# Fitting a helical minibinder to a methionine-rich surface

How does a binder cover a patch of flexible, oily methionines while accommodating the charged side chains beside them? That is the problem posed by this site on a DUF2007 domain-containing protein from Verrucomicrobiota. All structures and binding effects described here come from computation, not experiment.

Target sequence: MKLFYTGPAVNAEMLLMMLEKHGIVGTQEFVDPSLPDDGDLNRETKVLVPEKEYERAHQLFYGEKEGEL

Starting minibinder, 87 residues: SLADRPLSDEERDRLFGELLDEVLEHARREGITNARSIREIAEKYYDRIAEIRGPTNLAQQLRHTQEIAAALVREKERLDRARRRRQ

This is the structural model for those sequences.
């Protein structure tokens, strides 16, 4: 597993959902697991992807921008 | 959606505003408790978000869904303040 994204918990959930729709099964873990899970929407969260999927995830995330040329 | 052709910026903004109103009404009915409940609400509208915004990279799609998530966070805060005011 390789780190792909770090940010608020709500954004991590959205990214995981979007990755899954593209066939990439990621995982999440809190940056600081010692803090209680109180449902904080902004809790810093890591999204990890399988190493073999990292380049494809990166391509989807930074893929060709329509209309920029 | 009936739009198989590119939408204008005005059309995209209008449709996104209508979608946002619908999402907020949905959240008021079901409640918002955590990041997963926000994801579950947003997931029901994912295809419509993608249709309105058109072909984009995943970062831009995340940014668009973050706008929805941020609105839901603000709505939760607004409702919590209103409840406190009535006490």
């Amino acid at each position: 597993m390789k780190l792909f994204y770090t940010g608020p918990a709500v954004n991590a959930e959205m990214l995981l959902m979007m990755l899954e729709k593209h066939g990439i099964v990621g995982t999440q873990e809190f940056v600081d697991p010692s803090l209680p899970d109180d449902g904080d929407l902004n809790r810093e969260t890591k999204v990890l992807v399988p190493e073999k999927e990292y380049e494809r995830a990166h391509q989807l995330f930074y893929g060709e921008k329509e209309g920029e040329l | 959606s009936l739009a198989d052709r590119p939408l204008s910026d005005e059309e995209r903004d209008r449709l996104f505003g209508e979608l946002l109103d619908e999402v907020l009404e949905h959240a008021r009915r079901e409640g918002i408790t955590n990041a997963r409940s926000i994801r579950e609400i947003a997931e029901k509208y994912y295809d419509r978000i993608a249709e309105i915004r058109g072909p984009t990279n995943l970062a831009q799609q995340l940014r668009h869904t973050q706008e929805i998530a941020a609105a839901l966070v603000r709505e939760k805060e607004r409702l919590d303040r209103a409840r406190r005011r009535r006490q």

The binder lays its second and third helices across the target's M14, M17 and M18. Target V10 and L41 lie toward one end of the site, and L60 and F61 toward the other. Each mutant is compared with the template, the best design so far.

## The methionine patch and its flanks

The first mutant combines R to F at position 39 with L to V at position 62, and is predicted to bind more weakly. In the template, R39 on helix 2 forms a salt bridge with target E13, while L62 on helix 3 covers target M14 and M18. Losing either the charge or the reach could matter, but the mutant cannot be placed reliably.

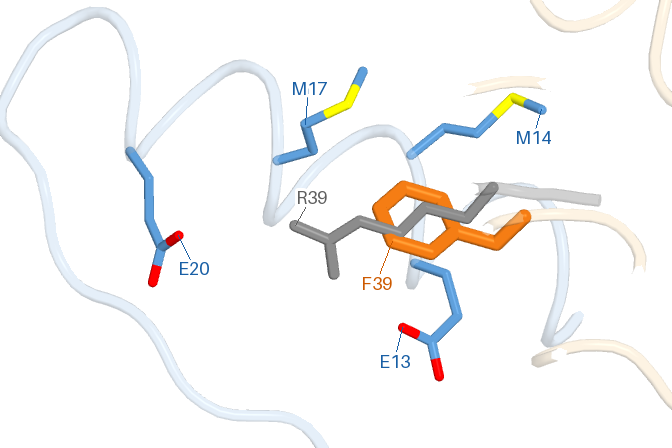
R to F at position 39 near target E13, M14 and M17, with the old side chain gray, the new one orange and target residues blue. Each close-up shows one of several predicted models, with close polar atoms joined by dashes; the text goes by what most predictions agree on, which may be fewer bonds.

With L to V at position 58, the modelled interface improves. This helix 3 residue keeps its contacts with target L60 and F61, trades M18 for H22, and loses a backbone hydrogen bond to L60. Binder T65 also shifts from target M14 to M17, so the benefit may lie in how the helix settles. This mutant becomes the template.

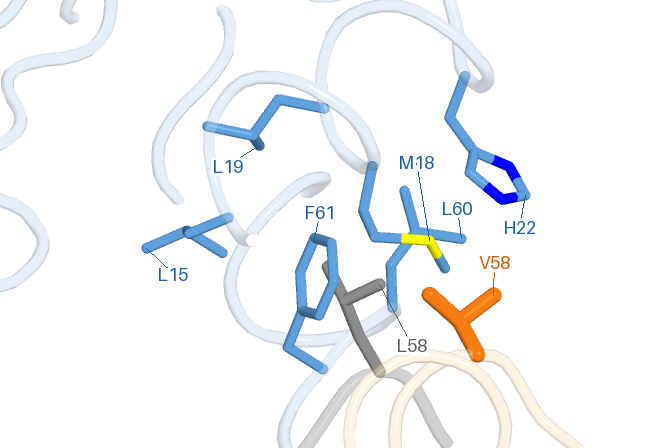
L to V at position 58, with target M18, H22, L60 and F61.

## Around the start of helix 2

Changing A to Y at position 35 is predicted to weaken binding greatly. Alanine sits against target A9 and V10, whereas tyrosine leaves V10 and reaches E13, G39 and L41, hydrogen bonding to D37 and G39. Binder R36 loses its salt bridge to target E13. Despite its new contacts, the ring probably disturbs a close fit.

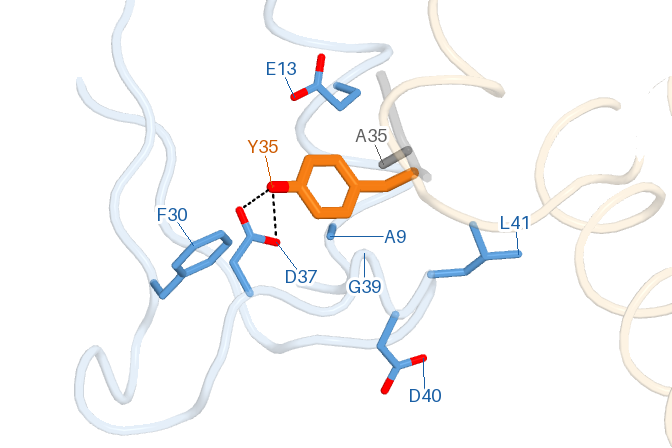
A to Y at position 35, with target A9, E13, D37, G39 and L41.

Pairing A to N at position 35 with A to M at position 69 makes the modelled interface deteriorate sharply. The template's A35 touches target A9 and V10, and its A69 touches target M14. Larger side chains may crowd either spot, though no dependable model of the complex emerges to show this.

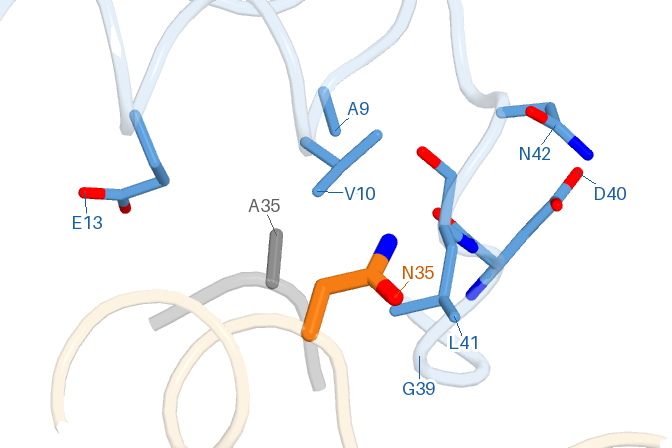
A to N at position 35, overlaid on the template's pose near target A9, V10 and L41.

The mutant with N to Y at position 34 is predicted to bind more weakly. In this binder loop, asparagine only grazes target G39 and L41, while tyrosine rests on D37 and G39. The added contact does not explain the loss.

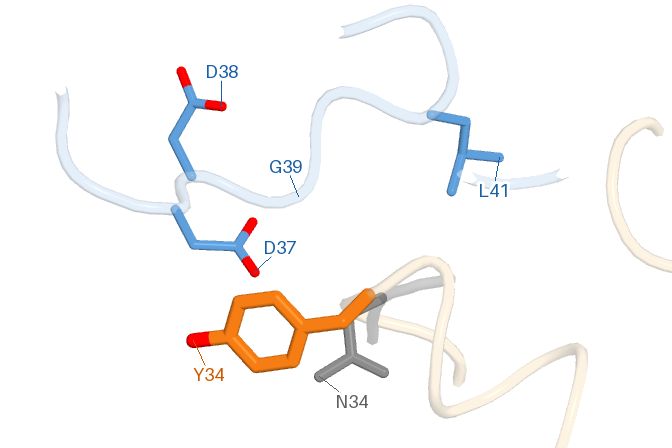
N to Y at position 34, with target D37, G39 and L41.

## Along helix 3 and across to helix 2

Together, V to L at position 58 and V to Q at position 73 are predicted to weaken binding. Leucine regains the backbone hydrogen bond to target L60 but leaves H22. Glutamine keeps valine's contact with target L41 but loses V10. Undoing the earlier gain probably contributes, and a polar amide may also suit this oily spot poorly.

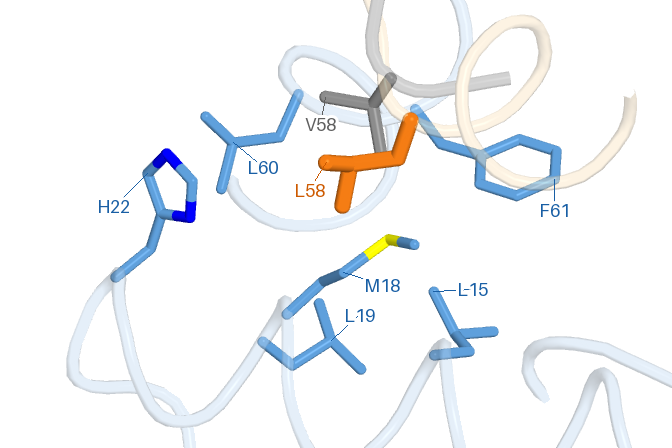
V to L at position 58 near target H22, L60 and F61, with the old binder overlaid on the new pose.

The next mutant carries Q to M at position 61 and L to Y at position 62, and is predicted to bind more tightly. Where glutamine only brushed target M18, methionine lies against it. Tyrosine retains leucine's contacts with target L15, M18 and F61, though not M14, and binder E43 gains a salt bridge to target K21. Better nonpolar cover around M18 is a plausible cause, but neither edit can be credited alone. Both enter the template.

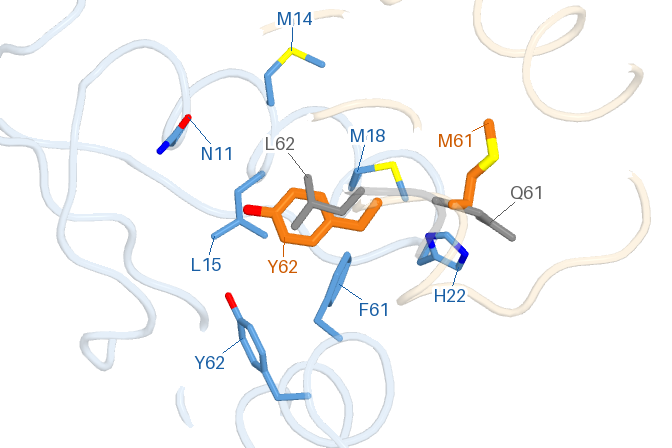
Q to M at position 61 and L to Y at position 62, with target M14, L15, M18 and F61.

With Y to F at position 46 and K to I at position 76, the modelled interface deteriorates. Position 46 still meets target M17, M18 and K21, and position 76 still meets target L41. However, binder E43 loses its salt bridge to target K21 and sits near target E20, where like charges may repel.

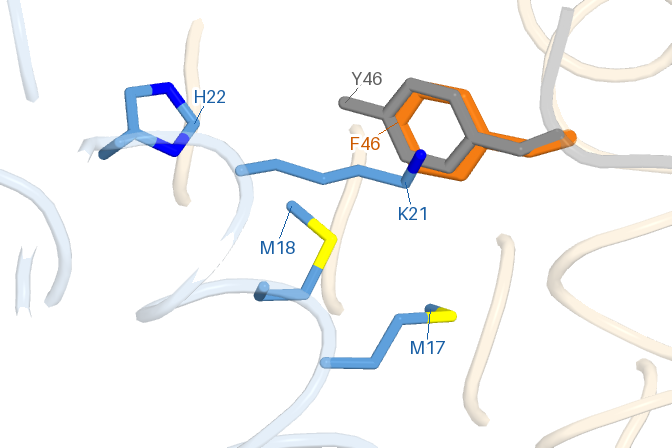
Y to F at position 46, with target M17, M18 and K21.

Combining A to F at position 59 with Y to L at position 62 is predicted to weaken binding. Phenylalanine keeps alanine's contact with target F61 but loses the backbone hydrogen bond to L60. Leucine holds target M18 and F61 but lets go of L15. Either loss could be responsible.

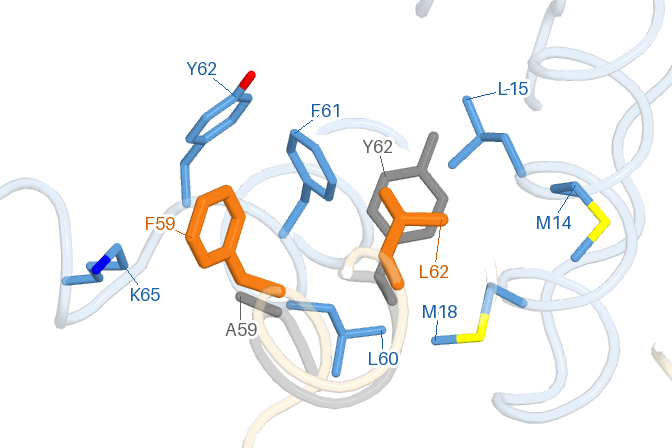
A to F at position 59 and Y to L at position 62, with target L15, M18, L60 and F61.

On its own, K to I at position 76 makes the modelled interface deteriorate. Contact with target L41 persists, but the bridge from binder E43 to target K21 breaks and binder A35 leaves target E13, as also happens when position 46 is edited alongside. The edit at 76 thus suffices for these distant changes, although its local contacts do not reveal why.

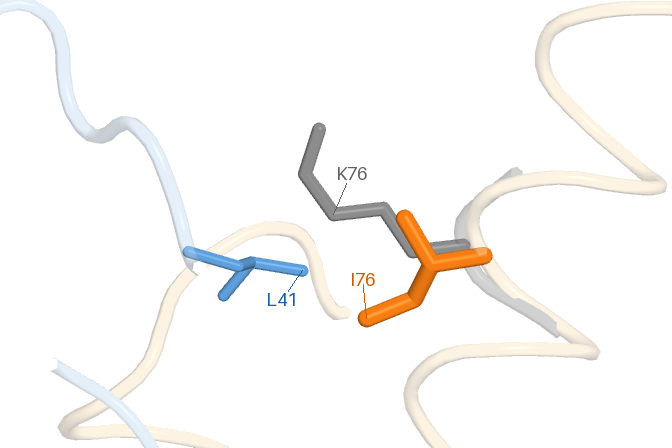
K to I at position 76, beside target L41.

Changing V to F at position 58 leaves predicted binding about the same. The ring keeps valine's contacts with target H22, L60 and F61 and adds L15, M18 and L19. There appears to be room for it, but touching more residues brings no clear benefit, and valine stays.

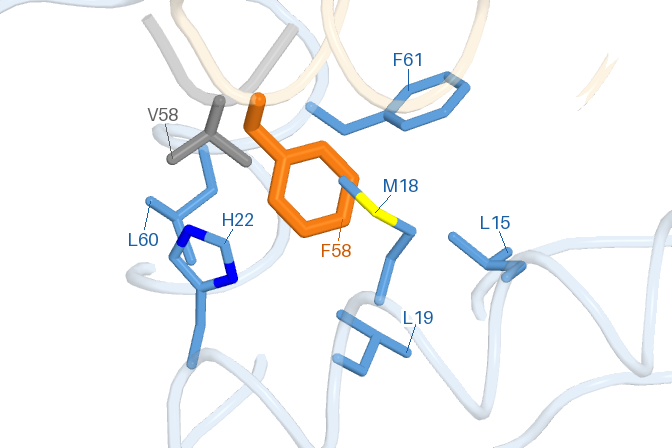
V to F at position 58, with target L15, M18, L19, H22, L60 and F61.

## Helix 2 and the loop before it

The mutant with N to V at position 34 is predicted to bind far more weakly. Like asparagine, valine hardly reaches the target, yet neighbouring binder A35 loses target A9, V10 and E13. Since tyrosine also fares poorly here, asparagine may support a loop shape that seats the helix.

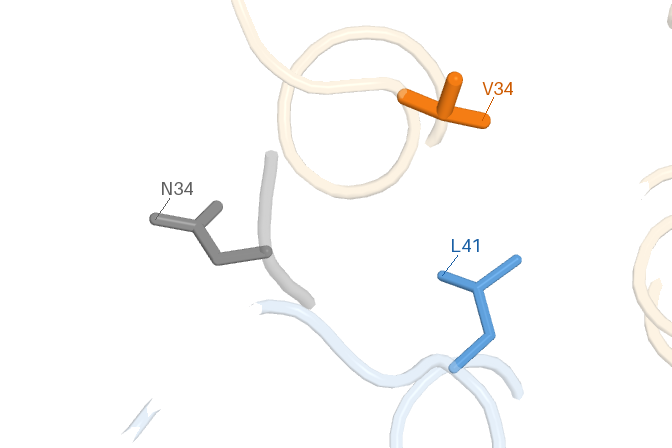
N to V at position 34 near target L41, with the old binder overlaid on the new pose.

After I to Y at position 38, the modelled interface deteriorates severely. Both side chains contact target V10 and L41, but binder A35 now loses target V10 and E13, and binder E43 loses its bridge to target K21. The longer ring may lever helix 2 out of place.

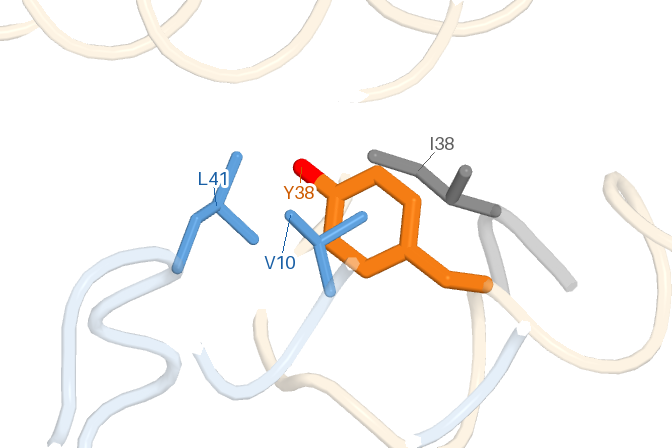
I to Y at position 38, with target V10 and L41.

Making R to Y at position 39 together with Y to A at position 62 is predicted to weaken binding greatly. The template's arginine pairs with target E13 and E20, and its tyrosine covers target L15, M18 and F61. The edits remove both a complementary charge and a broad packing surface, but with no trustworthy placement for the mutant, the cause remains uncertain.

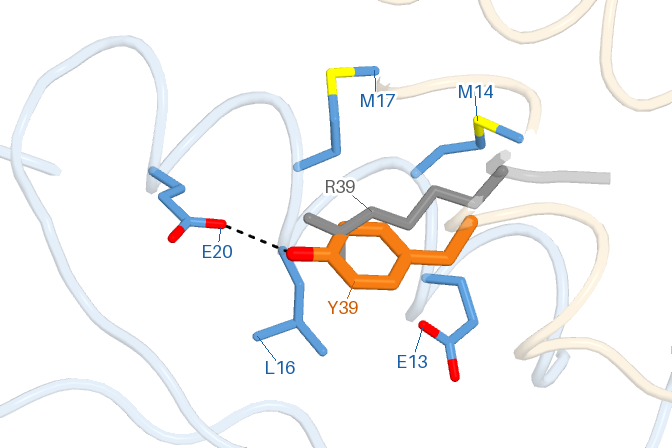
R to Y at position 39, with target E13, M17 and E20.

## The target-facing side of helix 3

The edit Q to M at position 66 is predicted to strengthen binding. Glutamine makes no consistent contact in the template, whereas methionine lies against target N11 and M14. Binder Y62 also gains a hydrogen bond to the backbone of target N11. A flexible nonpolar chain probably suits this edge of the methionine patch better than an amide does. The edit joins the template.

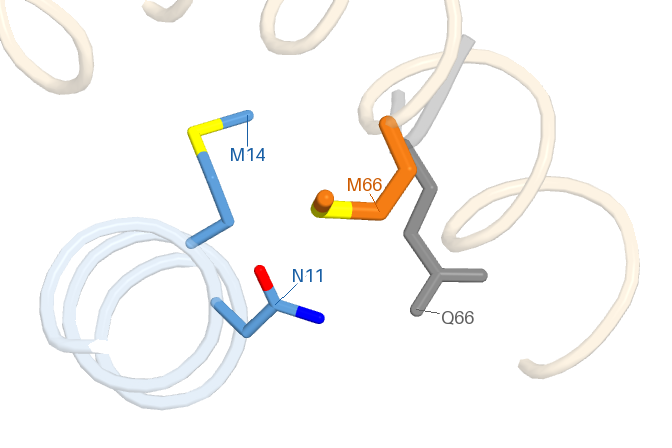
Q to M at position 66, with target N11 and M14.

On this template, V to F at position 58 leaves the modelled interface about as good as before. The ring again adds target L15, M18 and L19 to valine's contacts, while binder A59 loses target F61. Valine is retained.

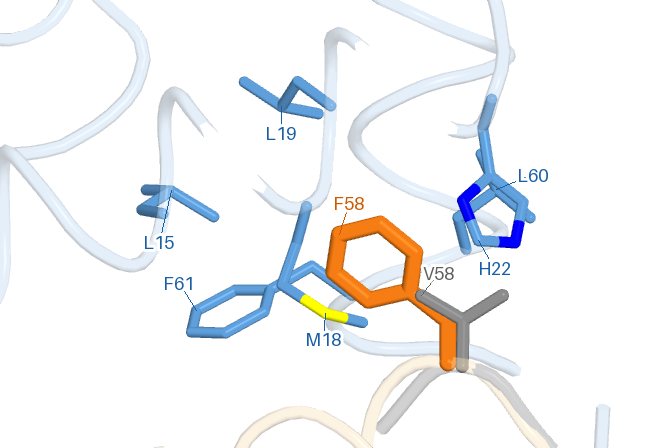
V to F at position 58, among target L15, M18, L19, H22, L60 and F61.

## The whole interface

The best design carries L to V at position 58, Q to M at position 61, L to Y at position 62 and Q to M at position 66. It is predicted to bind far more tightly than the starting design.

Final sequence: SLADRPLSDEERDRLFGELLDEVLEHARREGITNARSIREIAEKYYDRIAEIRGPTNVAQMYRHTMEIAAALVREKERLDRARRRRQ

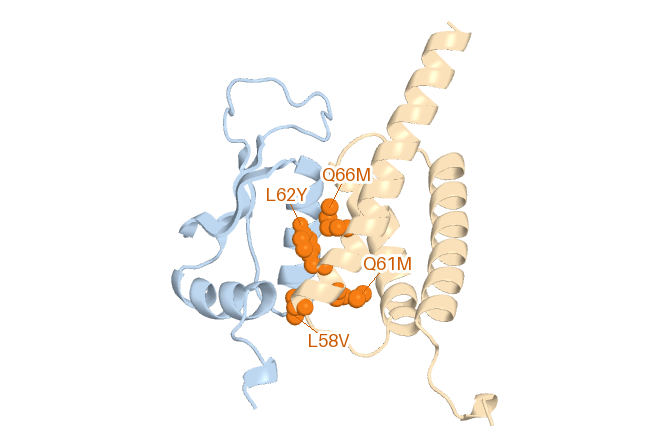
The final complex, with the target pale blue, the binder pale orange and side chains that differ from the start as orange spheres.

The predictions favor a largely nonpolar face on binder helix 3. Methionine at 61 and tyrosine at 62, supported as a pair, cover target M18 and its surroundings, while methionine at 66 reaches target N11 and M14. At 58, valine outperforms leucine and phenylalanine roughly matches valine, so size alone is no guide.

On and before helix 2, they favor keeping asparagine at 34, a small alanine at 35 and an aliphatic isoleucine at 38. The best model also matches the target's charges: binder R36 and R39 meet target E13, R39 also reaches target E20, and binder E43 meets target K21.

The predictions argue against bulky rings at binder positions 34, 35 and 38, valine at 34, and isoleucine in place of lysine at 76. Several of these edits preserve or add local contacts while disrupting others, so judge each side chain by its effect on the whole modelled interface.